A binder for this site on a CENP-V/GFA domain-containing protein from Solirubrobacter had to grip a surface built largely of loops and short strands. Acidic side chains lay there among glycines, prolines and a few greasy residues, so the chemical problem was to cover the nonpolar patches without stranding a charge. The structures and binding effects described here were all model predictions, not experimental findings.

The target sequence: MPSPDAPLPGSCACGAVQFQVTTAFVSAGYCHCTRCQRRAGTPWSYNALLPDGHGLEILSGASDITVWRPETGLPKAFCSQCGGHVWSGDPGTDGRVGVRIGALHADPGIEPSWRQWISSAQPWVPIPEDGLPRYPEARQT

The starting minibinder, 90 residues long: GYIVEIEIYDAIDLSGEDKAEIIKLLIQLAKSKSAAERYELRKKISKILKKAGLMGMIVKDKDGNVVMHIEKAEDARKKNKPDMIITVKN

This is the structural model for those sequences.
């Protein structure tokens, strides 16, 4: 688990955007929605959730951050140089932030505990039999 | 000493008390070696800016001076920029 005394570093693929997480994640899970599929180029996304954006610190590459603001859902941040997705939400604000697990440089210290938007999962991609709760749509919290 | 520069784009009406508080918080943030303290300082800064409908870009120059650029949230979002950027350097 990240903490103020043990920050967890992360970056985009090219390293232009560097950040760190200084507070514990409250949840982690997989999203099978079509937006996650198309944004990530993968069958699902894997994210660790922060309760707010104040625990994410941008270390470098602020000018290389581009944000897509869809009509629904959280803003989506990615590197303008390599396209690497880093988080959703608005760091530095009270809003919830979801950190892309693939952007983290070490173990987030939390296990995935749910799969959401299973109704949109790609039927040609097997989903592991991991016993996780499967929600047809958004997980309600 | 620190030099804090605040550029206000457009006629943004931020009270003198809020301006003074933001400057104080930014100086504390720039000097802080505690991530727990920086977390609390960012919360305070965010609340002041959000109350005024403003977004801020907080950066440090090579000498560690805090430079803040304040603009309306609508304008920052038109540029596909984050609502808040705070760069922390050694």
């Amino acid at each position: 688990m990240p903490s103020p005394d043990a920050p967890l570093p992360g970056s985009c693929a090219c390293g232009a955007v560097q950040f760190q997480v200084t507070t514990a994640f409250v949840s982690a899970g997989y999203c099978h929605c079509t937006r996650c599929q198309r944004r990530a180029g993968t069958p699902w996304s894997y994210n660790a959730l922060l309760p707010d954006g104040h625990g994410l610190e941008i270390l470098s590459g602020a000018s290389d951050i581009t944000v897509w603001r869809p009509e629904t859902g959280l803003p989506k941040a990615f590197c303008s140089q390599c396209g690497g997705h880093v988080w959703s939400g608005d760091p530095g604000t009270d809003g919830r932030v979801g950190v892309r697990i693939g952007a983290l440089h070490a173990d987030p210290g939390i296990e995935p505990s749910w799969r959401q938007w299973i109704s949109s999962a790609q039927p040609w991609v097997p989903i592991p039999e991991d016993g996780l709760p499967r929600y047809p749509e958004a997980r309600q919290t | 000493g620190y030099i804090v520069e605040i550029e206000i784009y457009d006629a943004i009406d931020l009270s003198g008390e809020d301006k003074a508080e933001i400057i104080k918080l930014l100086i504390q943030l720039a000097k802080s070696k505690s991530a727990a303290e920086r977390y609390e300082l960012r919360k305070k800064i965010s609340k002041i800016l959000k109350k005024a409908g403003l977004m801020g870009m907080i950066v440090k120059d090579k000498d560690g001076n805090v430079v803040m650029h304040i603009e309306k949230a609508e304008d920052a979002r038109k540029k596909n920029k984050p609502d808040m950027i705070i760069t922390v350097k050694n």

The starting binder met the target mainly through helix 2. Its A35 and A36 rested against target P4, with A35 also reaching T22. Its R38 and R42 formed salt bridges to target E57, while Y39, R42 and K43 gathered around target H54. Farther along, binder loop residue N80 made a backbone hydrogen bond with target V67. Each round altered the incumbent, the best design so far, and substitutions were carried forward only when the variant beat it.

When A36D was made in the first round, predicted binding went down. The alanine, in helix 2, had rested against target P4, and with aspartate the complex could no longer be placed reliably. A proline ring offers a carboxylate nothing to pair with, so putting a charge against it was probably costly.

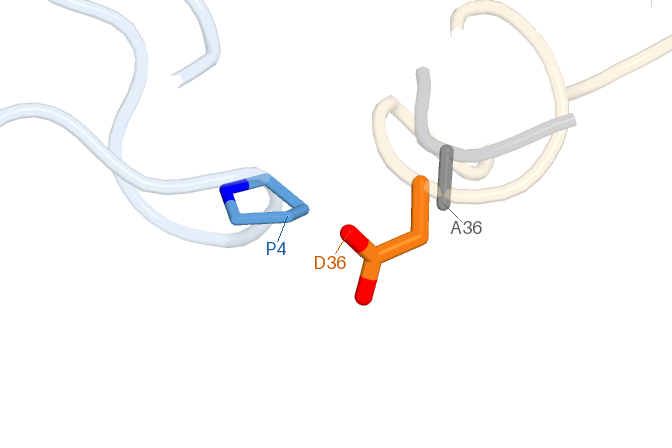
Binder A36D beside target P4, with the old side chain in gray, the new one in orange and target residues in blue. Only one of the repeated predictions is pictured each time, with dashes for its possible hydrogen bonds; the discussion ignores those that don't recur across predictions.

The Y39Q variant of round two was predicted to bind far worse. This helix 2 tyrosine had lain against target T23, D52, H54 and G55 and hydrogen-bonded to D52. The variant had no dependable binding arrangement. Glutamine can also donate a hydrogen bond, so the loss suggested that the tyrosine's reach and broad aromatic face mattered.

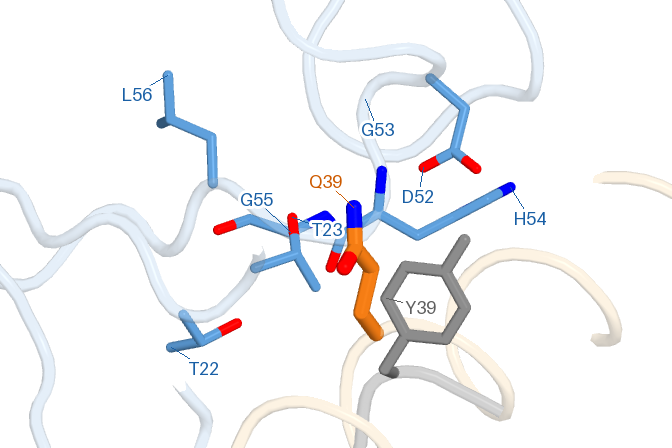
Y39Q laid onto the earlier design's pose, near target T23, D52, H54 and G55.

Against the incumbent, round three's R38Y and I85Y sharply lowered predicted affinity. Binder R38 had paired with target E57, whereas I85, in strand 4, had made no lasting contact. The model found no convincing complex. Losing the positive charge was a plausible cause, though the bulkier strand residue could also have disturbed the fold.

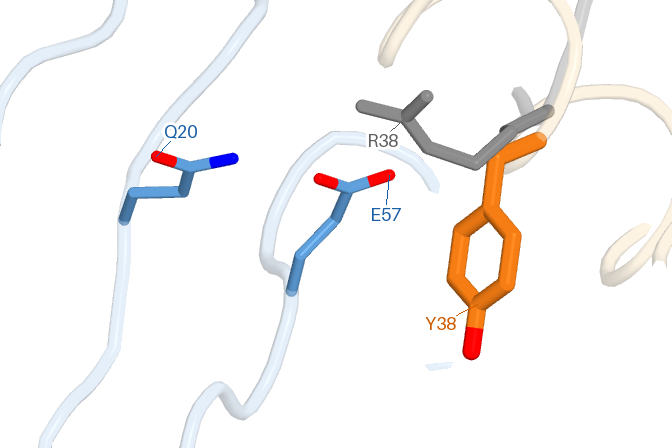
R38Y laid onto the earlier design's pose, near target Q20 and E57.

When round four made R38I and V88E, predicted binding fell steeply. Isoleucine could not form the salt bridge to target E57, and the new glutamate replaced a strand 4 valine that had not engaged the target. The docking was again uncertain, and the two effects could not be separated.

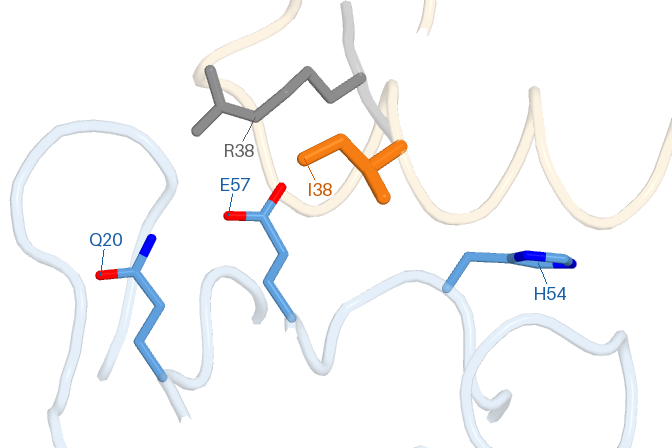
R38I laid onto the earlier design's pose, near target Q20, H54 and E57.

Round five's variant, R38H with M84Y, was expected to bind far worse, and it too lacked a reliable placement. Histidine is shorter than arginine and mostly neutral, a poor partner for target E57. Binder M84, in strand 4, had held no steady contact. R38 was never changed alone, but its loss was the common thread in these steep falls.

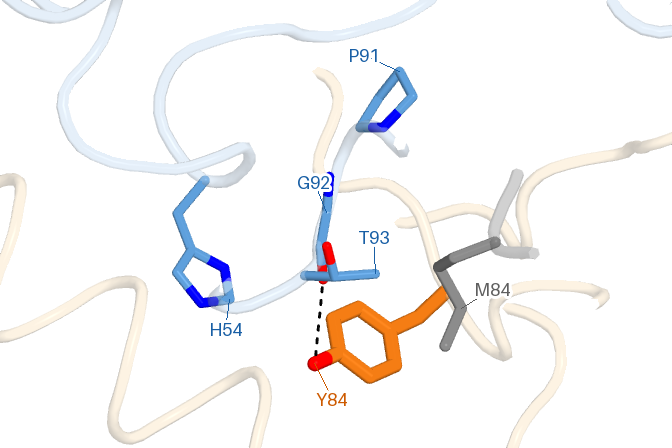
M84Y near target H54, P91, G92 and T93.

With the incumbent as the baseline, L29I and A76L greatly raised predicted affinity in round six. Binder position 29, in helix 1, stayed clear of the target with either side chain. In helix 3, where alanine had made no steady contact, L76 now leaned on target R69, whose long hydrocarbon stem can accommodate a leucine. The binder also shifted on the target, so the gain could not be assigned to that contact or to either substitution alone. Both were carried forward.

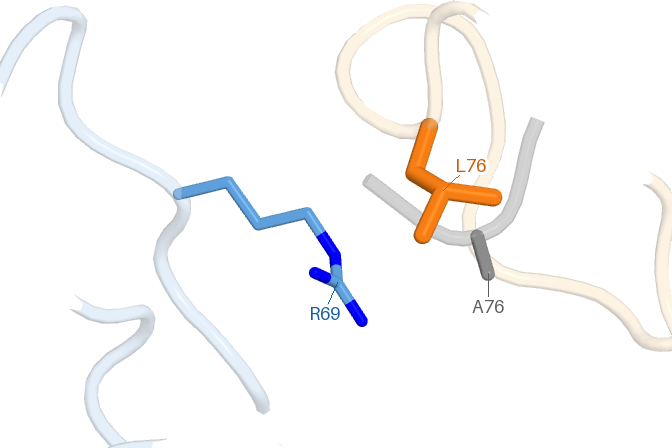
A76L beside target R69, with the old binder laid onto the new pose.

When A36P and Y39H were made in round seven, predicted binding dropped a long way. Binder A36 had met target P4, and Y39 had covered the patch around target D52 and H54, but the variant could not be docked with confidence. Proline can distort a helix and histidine lacks tyrosine's reach, so either might have been responsible.

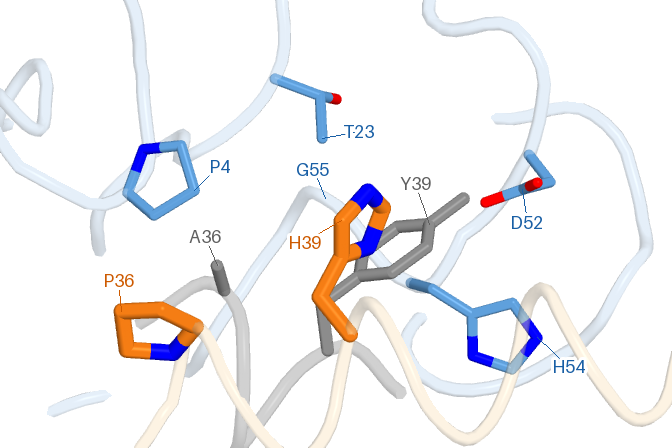
Y39H and A36P near target P4, T23, D52, H54 and G55.

The V59A variant of round eight was predicted to bind better. In strand 2, the alanine touched target I58 and A62 just as valine had. The new contacts appeared elsewhere: binder M57 reached target I65, binder H69 reached target A62, and binder N80 hydrogen-bonded to the backbone of target V67. The smaller side chain may have let the sheet settle closer. V59A joined the incumbent.

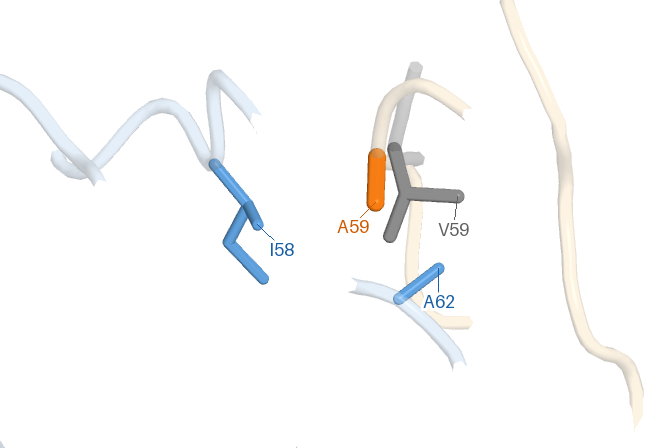
V59A beside target I58 and A62.

Relative to that design, A59M and K60P greatly lowered predicted affinity in round nine. Methionine kept target A62 but lost I58, which the proline now touched, where binder K60 had only grazed the target's I58 to A62 stretch. Binder M57 traded target I65 for D90, binder H69 left target A62, and binder S46 lost its hydrogen bond to the backbone of target G92. Extra bulk may have pushed the sheet away, or proline, which has no backbone NH, may have distorted strand 2.

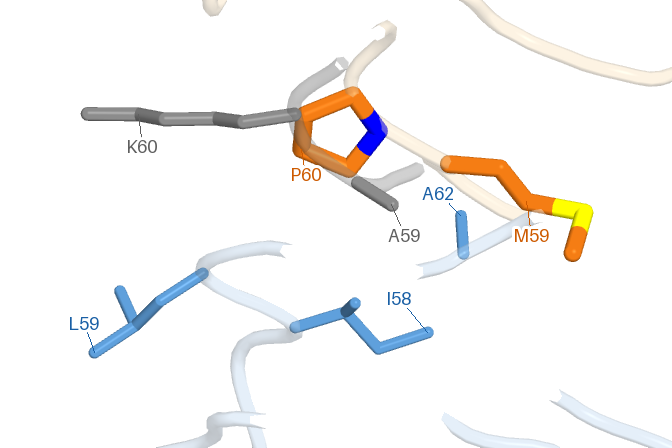
K60P and A59M near target I58, L59 and A62.

When L76S was made in round ten, predicted binding stayed about where it was. Serine still touched target R69 and added a hydrogen bond to it through the binder's backbone. In this setting a large greasy side chain was apparently dispensable, but with no clear gain the incumbent kept its leucine.

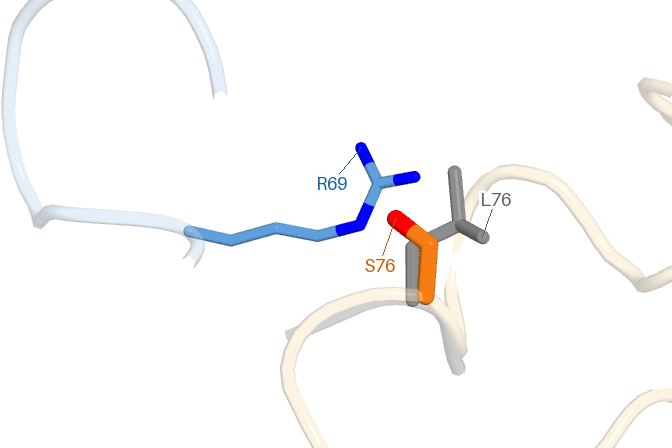
L76S beside target R69.

Round eleven's variant, M57L with L76Y, was expected to bind about equally well. In strand 2, leucine held target I58 and A62 but missed I65. Tyrosine stayed against target R69 and, like serine, made a backbone hydrogen bond to it. Binder M55 lost target T93, and the bond from binder N80 to target V67 disappeared. Gains and losses may have cancelled, and the incumbent stood.

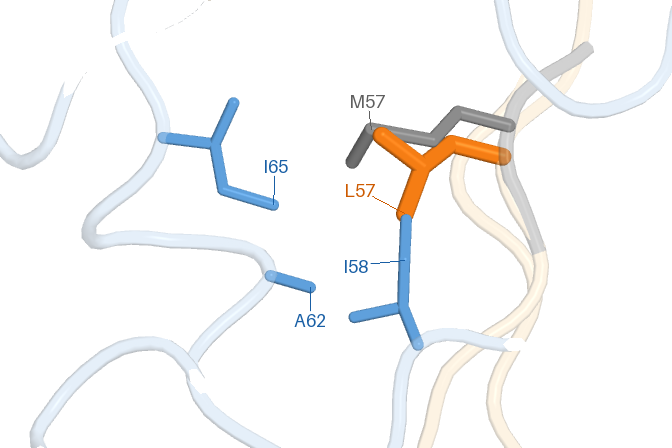
M57L near target I58, A62 and I65.

Compared with the incumbent, R42M and M57R sharply lowered predicted affinity in round twelve. Binder R42 had lain against target E57, whereas methionine only brushed target I58, L59 and A62. The new R57 abandoned the nonpolar target residues I58, A62 and I65 to hydrogen-bond with Q18 and rest against L59 and S60. The binder took a different pose altogether, perhaps because a charge had been removed beside an acid and another placed on a greasy patch.

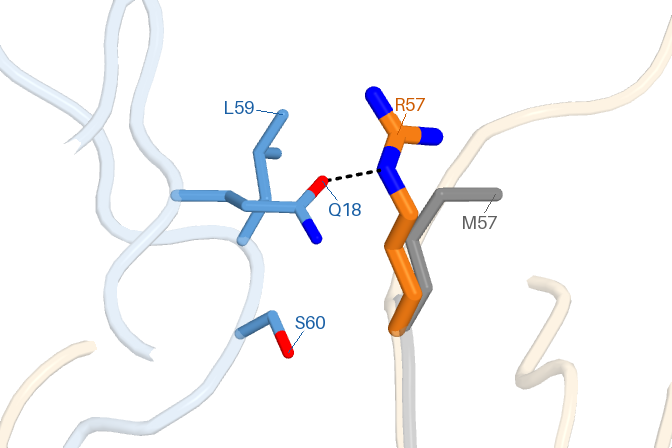
M57R near target Q18, L59 and S60, with the old binder laid onto the new pose.

When round thirteen made K43S and R77Y, predicted binding went far down. In helix 2, serine still touched target H54. In helix 3, R77 had lain along target R69, hydrogen-bonded to the backbone of target P70 and formed a salt bridge with target E71, but tyrosine kept only the R69 contact. Binder M55 also lost target T93. The missing polar bonds were a likely cause, though the loss of the lysine may have contributed.

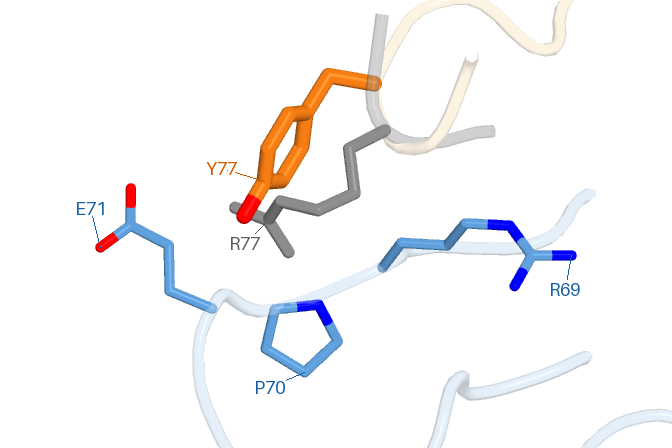
R77Y near target R69, P70 and E71.

The K43Y and K60E variant of round fourteen was predicted to bind far worse. Tyrosine kept target H54 and reached D94, while glutamate, in place of the lysine's glancing contacts, touched target L59 and made a backbone hydrogen bond with I58. However, binder S46 and N80 lost their bonds to the target backbone at G92 and V67. The pair also made the binder more negative, which probably suited this acidic site poorly.

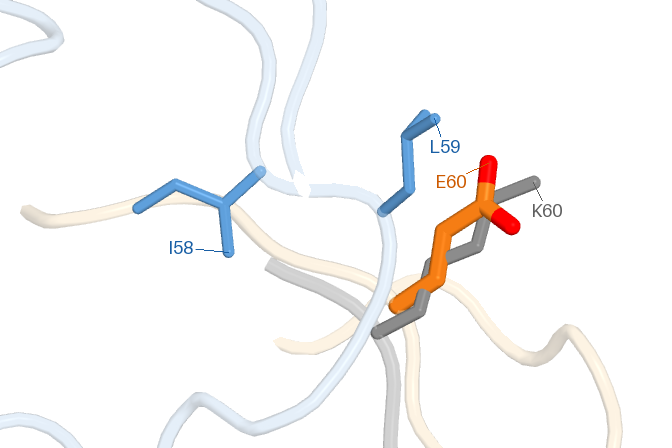
K60E beside target I58 and L59.

With the incumbent as the baseline, R42M and M55A greatly reduced predicted affinity in round fifteen. The new M42 lay against target H54 instead of E57, and the strand 2 alanine gave up M55's contacts with target D90 and T93. The pose shifted, with binder M57 losing target I65 and binder H69 losing target A62. Both variants containing R42M had now fared badly, which pointed toward a role for the arginine without isolating it.

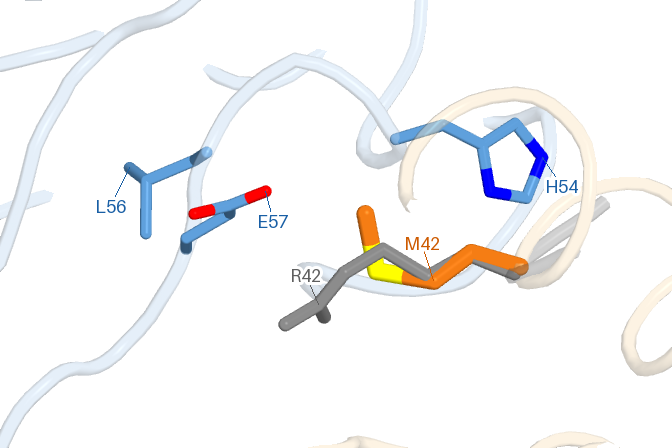
R42M near target H54, L56 and E57.

When H69F and E71Y were made in the binder's strand 3 in round sixteen, predicted binding went up. Phenylalanine kept histidine's contact with target A62 and plausibly suited that methyl group better. Binder position 71 made no steady contact before or after, although the substitution removed a negative charge. Meanwhile binder M55 lost target D90, M57 lost target I65, and N80 lost its bond to target V67, so the contacts did not explain the gain. Both substitutions were carried forward.

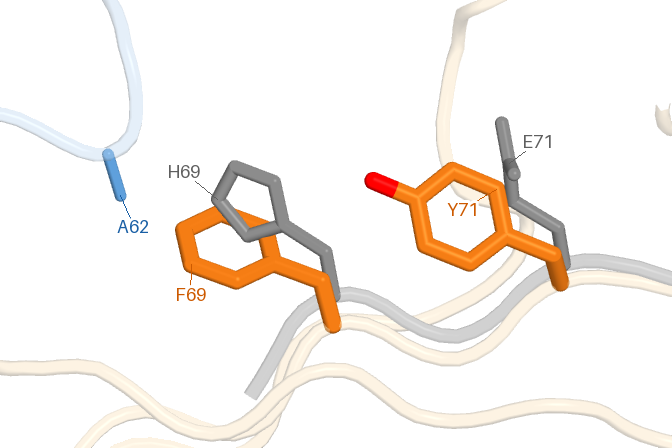
H69F and E71Y, with target A62.

The L76S variant, made on this new incumbent in round seventeen, was predicted to bind worse. Serine again made the backbone hydrogen bond to target R69 but this time did not nestle against it, and binder M55 regained target D90. The contrast with round ten suggested that leucine's value depended on the rest of the interface.

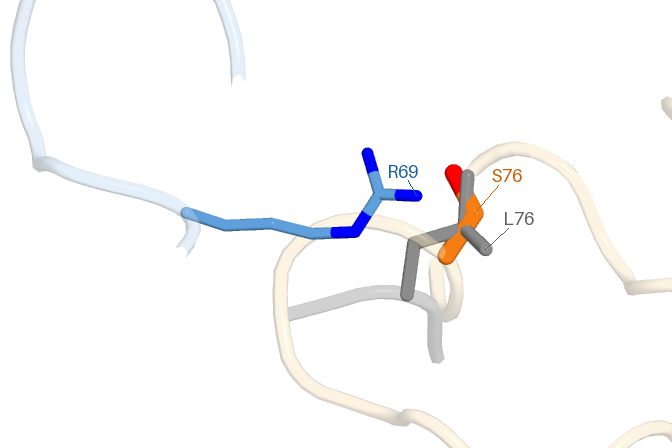
L76S beside target R69.

Against the same incumbent, N80F lowered predicted affinity in round eighteen. Asparagine and phenylalanine both only skimmed target V67, and binder R77 gained a salt bridge to target E71, so the contacts did not account for the decline. Asparagine may simply have suited the shape of the binder's loop better.

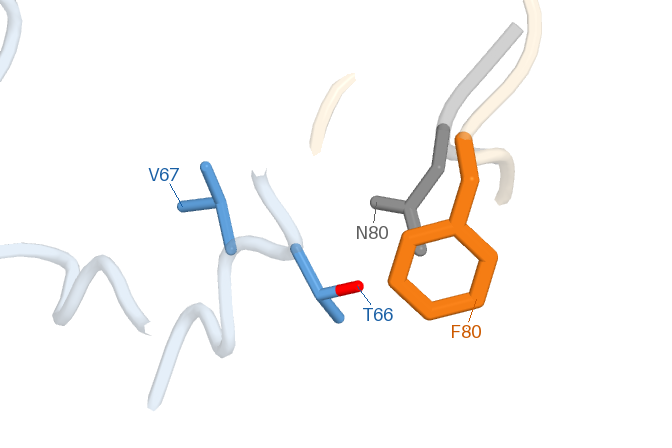
N80F near target T66 and V67.

The best design overall came from round sixteen and carried L29I, V59A, H69F, E71Y and A76L. It had a confidently modelled interface and was predicted to bind far better than the starting design.

Its sequence: GYIVEIEIYDAIDLSGEDKAEIIKLLIQIAKSKSAAERYELRKKISKILKKAGLMGMIAKDKDGNVVMFIYKAEDLRKKNKPDMIITVKN

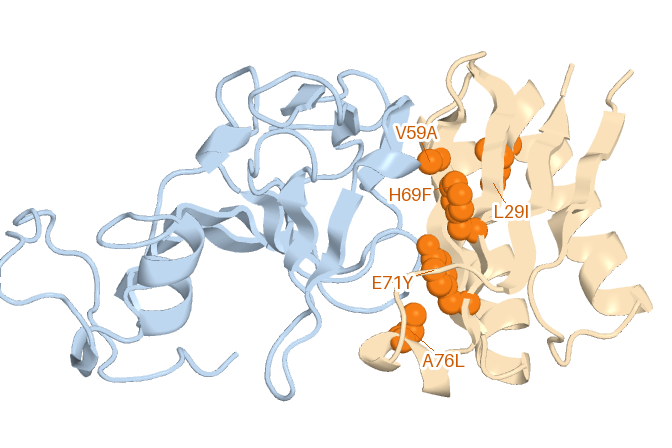
The final complex, with the target in pale blue, the binder in pale orange and side chains that differ from the start as orange spheres.

The predictions favored leaving the binder's helix 2 face intact. That meant small nonpolar residues at 35 and 36 against target P4, tyrosine at 39 to cover the patch around target H54 and bond to D52, and arginines at 38 and 42 facing target E57. Binder K43 stayed beside target H54, and S46 bonded to the backbone of target G92. The evidence was cleanest for A36 and Y39, since the arginines and lysine were changed only in pairs of substitutions.

On the binder's sheet, the predictions favored nonpolar side chains of the right size: methionine at 55 against target T93, methionine or perhaps leucine at 57 and a small alanine at 59 against target I58, and phenylalanine at 69, gained together with Y71, against target A62. In helix 3 they favored leucine at 76 along target R69 and arginine at 77 near target E71.

They disfavored an acid against target P4, a large aromatic at binder position 80, and variants that removed positive charge from the interface, put a charge at binder position 57, or introduced proline into the contacting helix or strand.